# Changing a minibinder against a Nostocales UspA-like protein, step by step

The target is the universal stress protein UspA-like protein from Nostocales.

Target sequence: MPNAQLPINMFNQILVSIDDSDMTQHVVDEAVSLAKATNGSLMFLHAISLYDNEPYFDPLFMESTILDSELHNEAQKKSLKVWEEFKQGKKNWLSSLCESAAYSGVKAEFTLNVGEASKMICDMARSWNADIIVIGRRGHRGLTELFLGSVSNYVIHHAPCSVLTVQRAILSDDVQR

Starting binder: SLEKQIEALKILLAALKVLLAILQREARWRKENGEDSEEVEEAVKKAANAVQATKDYIDFGEDILNSSEHARVD

A model of the two together, with the target as the first chain:
Amino acid sequence: MPNAQLPINMFNQILVSIDDSDMTQHVVDEAVSLAKATNGSLMFLHAISLYDNEPYFDPLFMESTILDSELHNEAQKKSLKVWEEFKQGKKNWLSSLCESAAYSGVKAEFTLNVGEASKMICDMARSWNADIIVIGRRGHRGLTELFLGSVSNYVIHHAPCSVLTVQRAILSDDVQR
Amino acid sequence: SLEKQIEALKILLAALKVLLAILQREARWRKENGEDSEEVEEAVKKAANAVQATKDYIDFGEDILNSSEHARVD
């Protein structure tokens, strides 16, 4: 049988979940290396996670302005500006990752969404037909990686495809002694 | 979470709309019966401002939740 009749290789649609953590560069580096090895494409996904105290959506600020239309209008304008600047910063960062990948000969694109990272990663993997998801693991105070971050744990259990978790080596007491 | 905050704002909006309707009815009754309605009319104005501000916050929160950006860099 000629090898040309075999299925094409795997791991060519690589979904990379990234955040602002110290693991981000490791995650990106491993994803780019994988894409080079498989002649694959990258999708960088970043989820904007919103907190109760985000400066652009603050219900406590609403309490002081709600009865005065001029104060409210000024507060709303400022909030919209802060949000747009925040979003643009994220877009610039993701664009720079794609440009760096392209410089290395790897096709890349990004998606920036607001919401729960764990569900978003799985949903994107389905809609983009990812072959593999690349995500980081959070270390837990020098313990082994027995504790996954909540995002990694959810993705491993619900992903429609293979998952590669990127982590650092954990020093053991045996190594120290 | 933002979703819970938006849900709470929708509940508040419903309560503010009821308050506004009550105040508007009281202002009309006072006018129709020759009574001074100035204080109630001021309350109507403040309640209307609150209704609109709450709508604006809900709309802004929903716009944030629906934000999605995708780009391909060739």
């Amino acid at each position: 049988m000629p090898n040309a009749q075999l299925p094409i290789n795997m791991f060519n649609q690589i979904l990379v979940s990234i955040d602002d953590s110290d693991m981000t560069q490791h995650v990106v580096d491993e994803a780019v290396s994988l894409a080079k090895a498989t002649n694959g494409s990258l999708m960088f996904l970043h989820a904007i996670s919103l907190y109760d105290n985000e400066p652009y959506f603050d219900p406590l600020f609403m309490e002081s302005t709600i009865l005065d239309s001029e104060l409210h209008n000024e507060a709303q304008k400022k909030s919209l500006k802060v949000w747009e600047e925040f979003k643009q910063g994220k877009k610039n960062w993701l664009s720079s990752l794609c440009e760096s990948a392209a410089y290395s000969g790897v096709k890349a694109e990004f998606t920036l969404n607001v919401g729960e990272a764990s569900k978003m990663i799985c949903d994107m993997a389905r809609s983009w037909n990812a072959d593999i998801i690349v995500i980081g693991r959070r270390g837990h105070r020098g313990l082994t990686e027995l504790f996954l971050g909540s995002v990694s744990n959810y993705v491993i259990h619900h992903a429609p495809c293979s998952v590669l978790t990127v982590q650092r080596a954990i020093l053991s007491d045996d190594v120290q002694r | 979470s933002l979703e819970k905050q938006i849900e709470a704002l929708k509940i508040l909006l419903a309560a503010l709309k009821v308050l506004l309707a009550i105040l508007q009815r009281e202002a009309r009754w006072r006018k129709e019966n020759g009574e001074d309605s100035e204080e109630v009319e001021e309350a109507v104005k403040k309640a209307a401002n609150a209704v609109q501000a709450t709508k604006d916050y809900i709309d802004f929160g929903e716009d944030i939740l629906n934000s999605s950006e995708h780009a391909r860099v060739d």

All structures and rankings here come from computed predictions of each variant's interface, not from measurements.

## Step 1: S68→D

S68→D ranks about the same as the starting design, which remains the reference. In the binder's C-terminal strand, S68 hydrogen-bonds to target N113. Aspartate keeps that bond, rests against N113 and adds a hydrogen bond to the backbone of target V114.

Elsewhere, binder E69 gains a backbone hydrogen bond to target T111, while binder N49 and I64 lose their contacts with target L67 and V114, respectively. The gains and losses may simply cancel, and either small polar residue seems acceptable here.

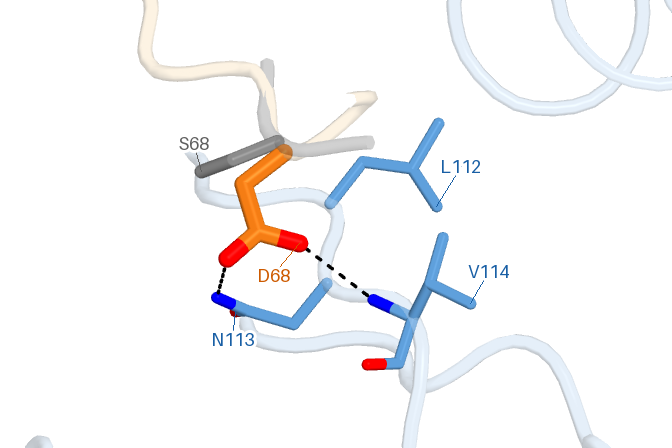
S68→D, with the old side chain in gray, the new one in orange and target L112, N113 and V114 in blue. Here and below, any dashes link polar atoms that lie close in one sampled model; the text counts only contacts that most of the models share.

## Step 2: D56→N

With D56→N, the design ranks worse. D56 sits in the binder's second helix, where it hydrogen-bonds to target H72 and meets target Q76 through both packing and a backbone hydrogen bond.

The variant cannot be placed reliably on the target, so its contacts are unknown. Asparagine is nearly the same size as aspartate but neutral, which suggests that the carboxylate matters, perhaps as a better hydrogen-bond acceptor for the histidine. D56 stays.

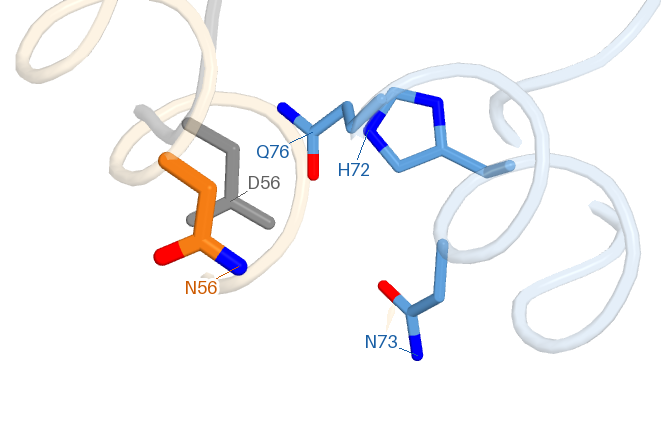
D56→N beside target H72, N73 and Q76.

## Step 3: A50→I

A50→I also ranks worse and is dropped. The methyl group of A50, on the binder's second helix, lies against I66 in a target loop.

A larger hydrophobic residue can bury more surface, but only if it has room. Isoleucine branches close to the backbone and may be too bulky here, although the modelled complex is too uncertain to show a clash.

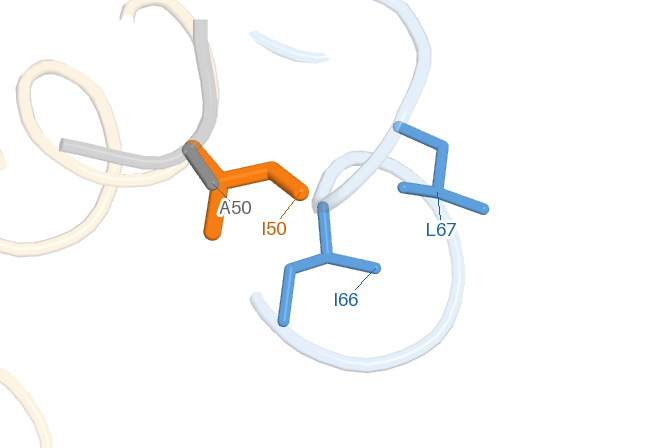
A50→I next to target I66 and L67.

## Step 4: K46→R

The K46→R variant ranks worse, so lysine is retained. K46, one turn before A50 in the binder's second helix, only grazes target L67.

Arginine preserves the positive charge but ends in a broader, flat group. No dependable binding arrangement emerges for the variant, and the marginal contact of the original lysine does not explain the drop.

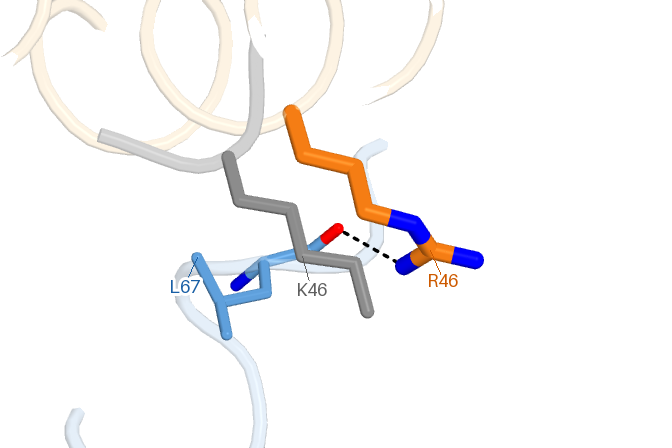
K46→R near target L67.

## Step 5: A50→K

A50→K ranks far worse than the reference and is discarded. It replaces the binder's small contact with target I66 by a long, charged side chain, and the prediction again leaves the binder's placement unresolved.

Both replacements at this position are larger than alanine, so limited space is a plausible shared problem. Lysine may pay an additional price for bringing a charge, which prefers water, up to a hydrophobic part of the target.

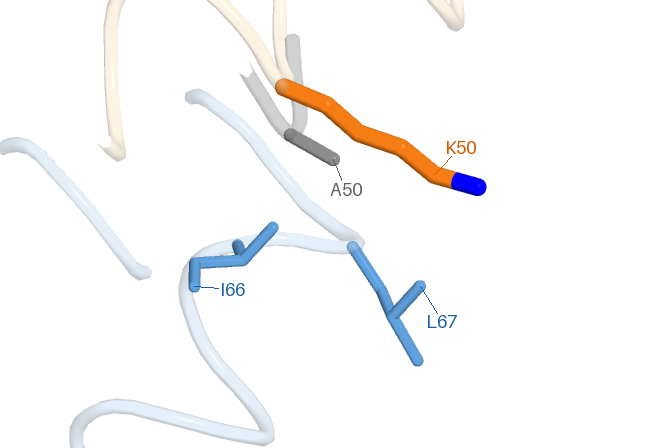
A50→K with target I66 and L67.

## Step 6: Q5→Y + V73→W

Together, Q5→Y + V73→W leave the ranking essentially unchanged, and neither is carried forward. In the binder's first helix, Q5 lies against target F57 and P59. Tyrosine keeps both, reaches target E63 and hydrogen-bonds to the backbone of P59. In the binder's strand, tryptophan preserves V73's contacts with target C98 and E99 and its backbone pairing with A108, and also touches target S95.

The second helix trades contacts as well. Binder Y57 gains hydrogen bonds to target T65 and H72 and packing against I66, but binder N49 and A50 let go of target L67 and I66. Binder L9 also loses target M62. The larger aromatics appear to redistribute contact without a net benefit, and their separate effects cannot be told apart.

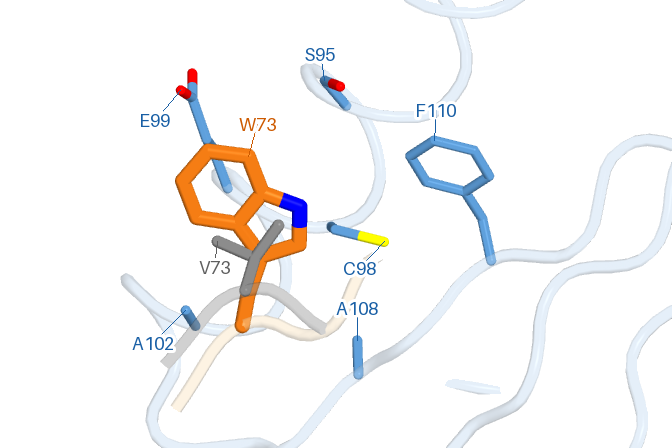
V73→W among target S95, C98, E99, A102, A108 and F110.

## Step 7: E69→K

Reversing a charge with E69→K makes the design rank far worse. In the binder's strand, E69 forms salt bridges with target K87 and K91, lies against K91 and L112, and pairs its backbone with that of L112.

There is no trustworthy structure for the variant, but the likely cause is electrostatic. A lysine here cannot make those salt bridges and would face two positive target side chains. The glutamate is kept.

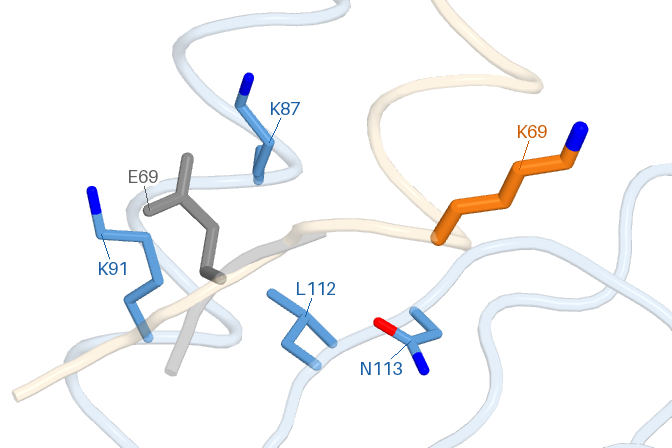
E69→K, overlaid on the reference's pose, with target K87, K91, L112 and N113.

## Step 8: A71→G

A71→G ranks better and becomes the reference. A71, in the binder's strand, makes a backbone-to-backbone hydrogen bond with target F110 and also packs against it. Glycine keeps the hydrogen bond and gives up the packing.

Its neighbors adjust. Binder H70 now touches target E109 and hydrogen-bonds to the F110 backbone, and binder E69 settles against target K87. In exchange, binder R72 loses its salt bridge to target E109, and binder V73 its backbone bond to target A108. Glycine is usually unfavorable in a strand, but here the missing methyl or the extra flexibility may let the preceding residues fit more closely.

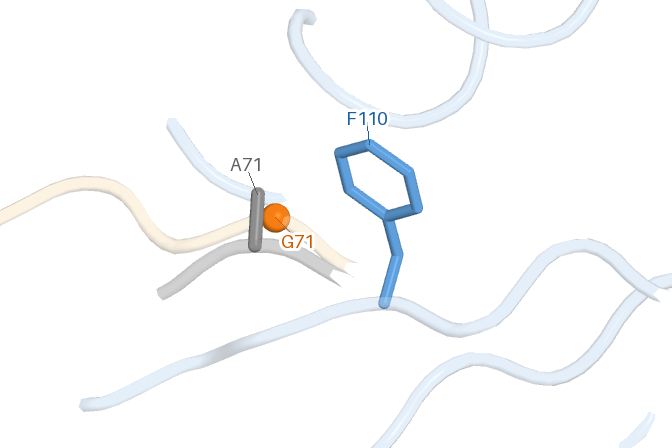
A71→G alongside target F110.

## Step 9: L65→R

L65→R ranks level with the new reference and is not adopted. L65, near the end of the binder's second helix, rests on target L50 in the reference. Arginine gives up that contact and only brushes target V114.

Since a charged residue can replace the leucine at no evident cost, this hydrophobic contact probably contributes little.

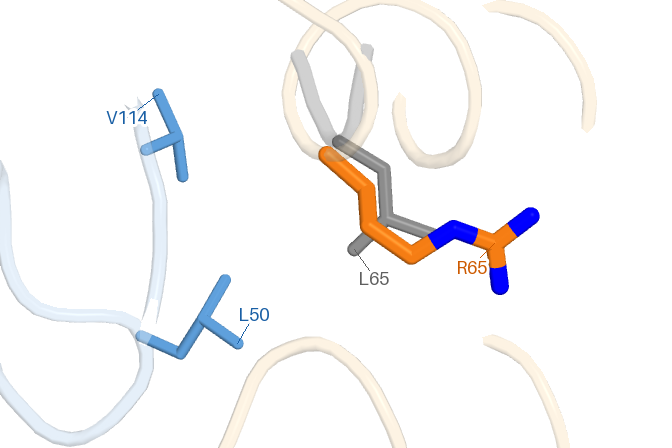
L65→R with target L50 and V114.

## Step 10: L65→F

At the same position, L65→F ranks worse, so leucine stays. Like arginine, phenylalanine leaves target L50 and makes only a glancing contact with V114, so losing L50 is unlikely to be the whole reason.

The difference may lie in the binder's strand. E69 loses its packing against target K87 and L112, and H70 loses its bond to the backbone of target F110. A rigid ring could disturb this region where a flexible arginine does not. A new hydrogen bond from binder Y57 to target T65 apparently fails to compensate.

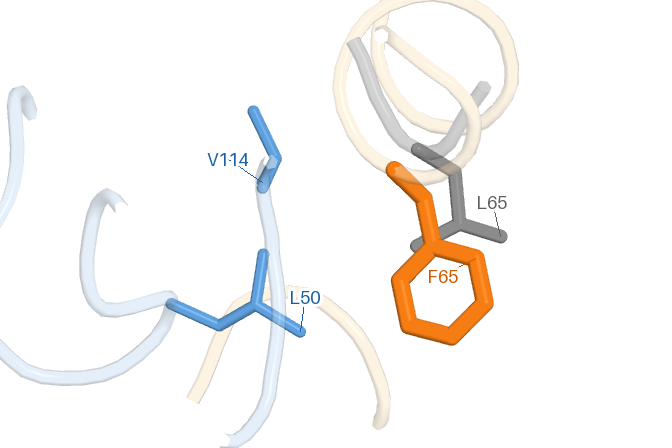
L65→F with target L50 and V114.

## Step 11: A50→I

Repeated on the reference that carries G71, A50→I again ranks worse and is set aside. This time the contacts can be compared. Binder A50 both touches target I66 and shares a backbone hydrogen bond with it, whereas isoleucine keeps only the packing.

Next door, binder N49 loses its bond to the backbone of target L67. Farther away, binder Q5 parts from target F57, and binder H70 from the backbone of target F110. This fits the idea that a small residue at position 50 lets the helix come within hydrogen-bonding distance of the target loop.

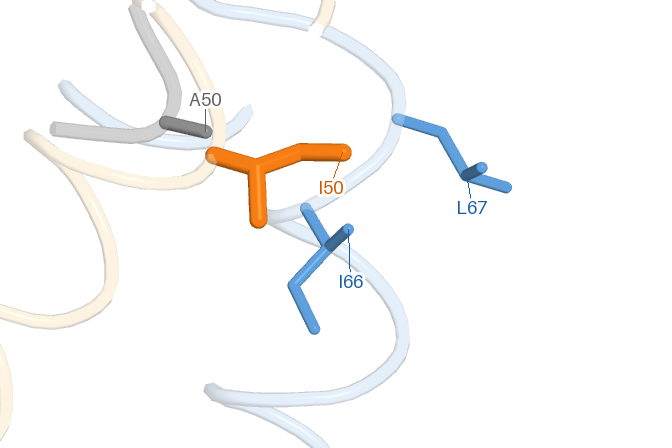
A50→I beside target I66 and L67.

## Step 12: D56→N + F60→V

The pair D56→N + F60→V ranks far worse, and the reference stands. Both changes are in the binder's second helix. D56 hydrogen-bonds with target H72 and Q76, while F60 sits among target Y56, F57, S79, L80 and W83, a largely aromatic and hydrophobic patch.

Valine is probably too short to span that patch, and it is also less suited to a helix. However, the variant's predicted placement is unreliable, and this step alone cannot divide the loss between the two changes.

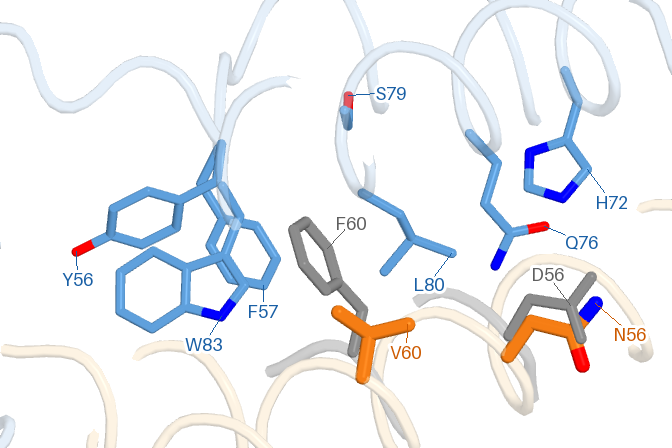
D56→N + F60→V with target Y56, F57, H72, Q76, S79, L80 and W83.

## Step 13: D56→N

On its own, D56→N ranks worse against the same reference and is again rejected. Asparagine loses the hydrogen bonds with target H72 and Q76, retaining only a faint touch on Q76. Binder N49 and A50 also lose their bonds to the target loop's backbone, and binder L65 leaves target L50.

Aspartate thus seems to help seat the whole second helix. The drop is smaller than in step 12, which implies that F60→V adds damage of its own, at least alongside N56.

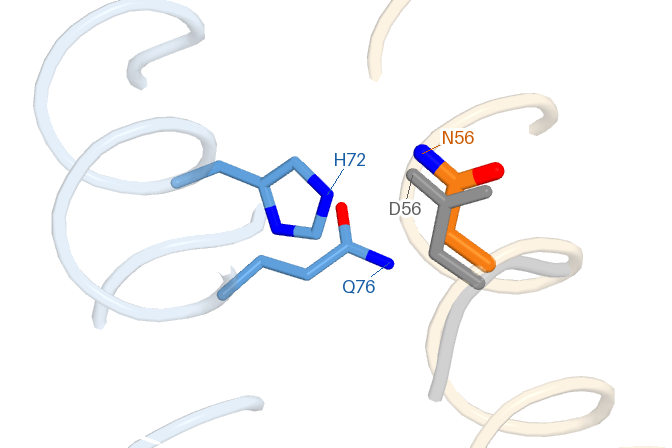
D56→N near target H72 and Q76.

## Step 14: T54→Y + Y57→W

With T54→Y + Y57→W the design ranks better, and both changes enter the reference. They lie one turn apart in the binder's second helix. T54 scarcely reaches target M62 and I66, whereas tyrosine packs against I66. Binder Y57 touches target M62 and H72; tryptophan keeps both, extends along the target helix to A75, Q76 and S79, and hydrogen-bonds to H72.

Binder D56 also gains packing against target H72, and binder R72 recovers its salt bridge with target E109. The indole ring offers a broad surface and a hydrogen-bond donor, which plausibly suits this partly polar site. Still, neither change is tested alone, so the credit belongs to the pair.

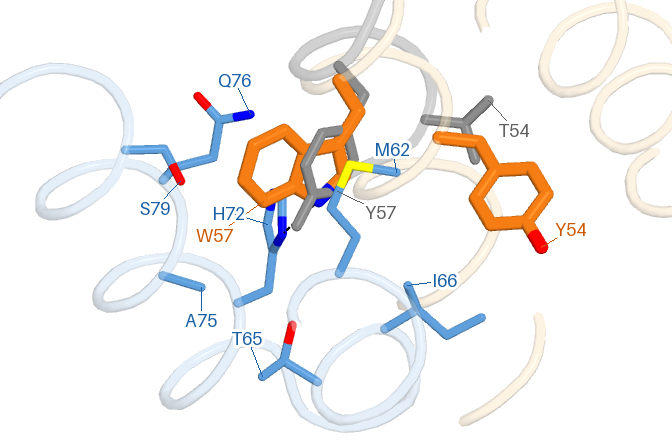
T54→Y + Y57→W among target M62, T65, I66, H72, A75, Q76 and S79.

## Step 15: A14→S

A14→S ranks better and is carried forward. Position 14 is in the binder's first helix, and neither alanine nor serine makes a consistent contact with the target.

The differences appear elsewhere. Binder Q5 gains a hydrogen bond to target N53 and binder I6 meets target F57, while binder L9 and L65 lose target M62 and L50. A small shift of the first helix is possible, but the contacts give no direct explanation for the improvement.

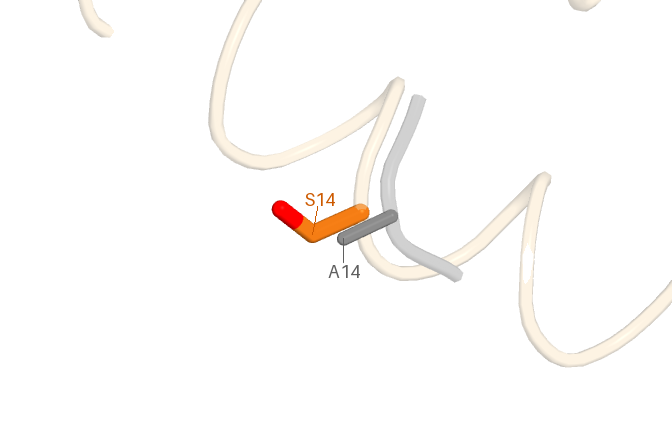
A14→S, with no target residue near enough to be drawn.

## Step 16: Q5→N + L9→I

Combining Q5→N + L9→I gives a design that ranks worse, so the pair is dropped. In the binder's first helix, Q5 hydrogen-bonds to target N53 and lies against P59. Asparagine, one methylene shorter, loses both and touches target F57 instead. Isoleucine at binder position 9 keeps leucine's contact with F57 and adds target M62.

The lost contacts point to insufficient reach at position 5, although the pair alone cannot establish that.

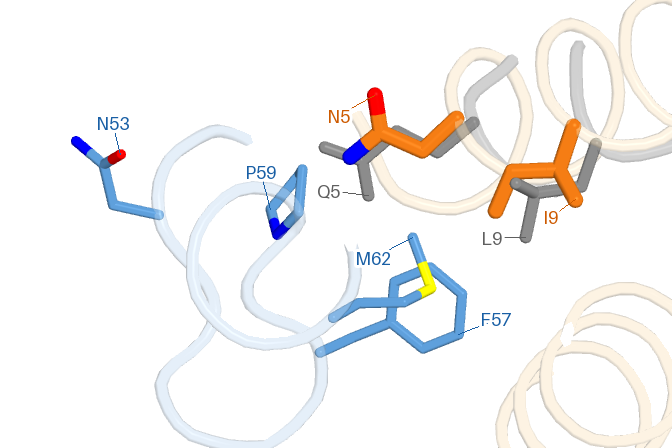
Q5→N + L9→I with target N53, F57, P59 and M62.

## Step 17: L9→I

L9→I alone makes no real difference to the ranking, and the reference keeps leucine. As in step 16, the isoleucine holds on to target F57 and adds M62, so that extra contact brings no apparent gain.

This makes Q5→N the likely cause of the previous drop. A need for length at binder position 5 would also fit step 6, where tyrosine reaches target P59 and is tolerated as part of a pair.

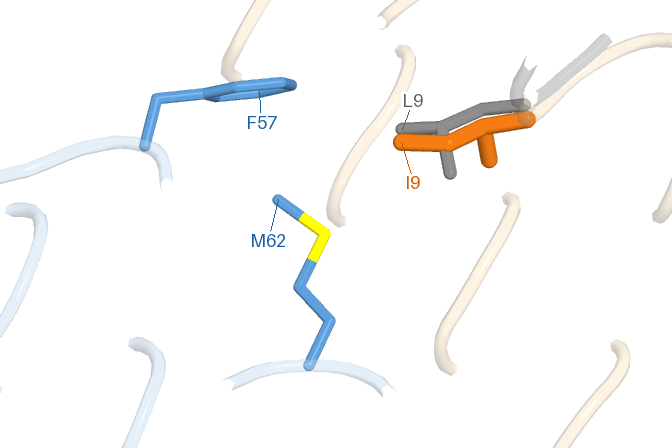
L9→I beside target F57 and M62.

## The resulting design and what the predictions favor

The best design is the one from step 15, carrying A14→S + T54→Y + Y57→W + A71→G. It ranks far better than the start, and its interface is predicted with confidence.

Final binder: SLEKQIEALKILLSALKVLLAILQREARWRKENGEDSEEVEEAVKKAANAVQAYKDWIDFGEDILNSSEHGRVD

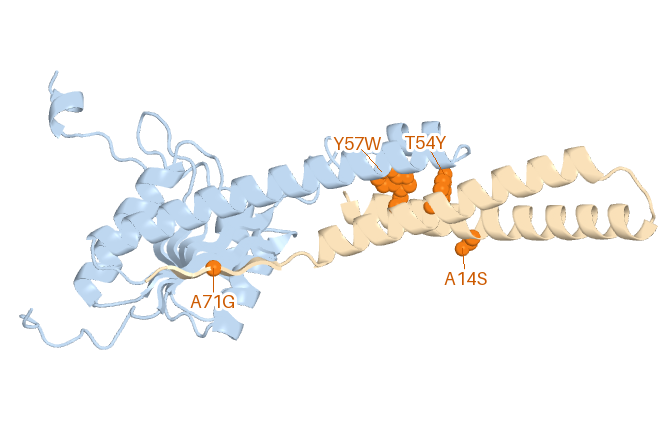
The whole final complex, with the target in pale blue, the binder in pale orange and the side chains that differ from the start as orange spheres.

On the binder's second helix, the predictions favor large aromatics where there is room for them. F60 covers the target patch around F57, L80 and W83, supported by the binder's hydrophobic I64. Y54 and W57, favored as a pair, cover target I66, M62 and the helix from H72 to S79. The same binder helix does best with aspartate at 56, facing target H72, and a small alanine at 50, close to the target loop at I66.

Along the binder's strand, they favor backbone pairing with target F110 and L112, glycine over alanine at 71, and an acidic residue at 69 opposite target K87 and K91. Binder position 68 accepts serine or aspartate for its bond to target N113, while binder R72 pairs with target E109. In the first helix, hydrophobic L2, I6 and L9 gather around target F57, and position 5 appears to need enough length to reach target N53 or P59. Serine at binder position 14 is favored for reasons that remain unclear.

The binder changes most strongly disfavored by the predictions are lysine at 69 or 50 and shrinking F60 to valine alongside D56→N. They also argue against isoleucine at 50, asparagine at 56 and probably at 5, phenylalanine at 65 and arginine at 46.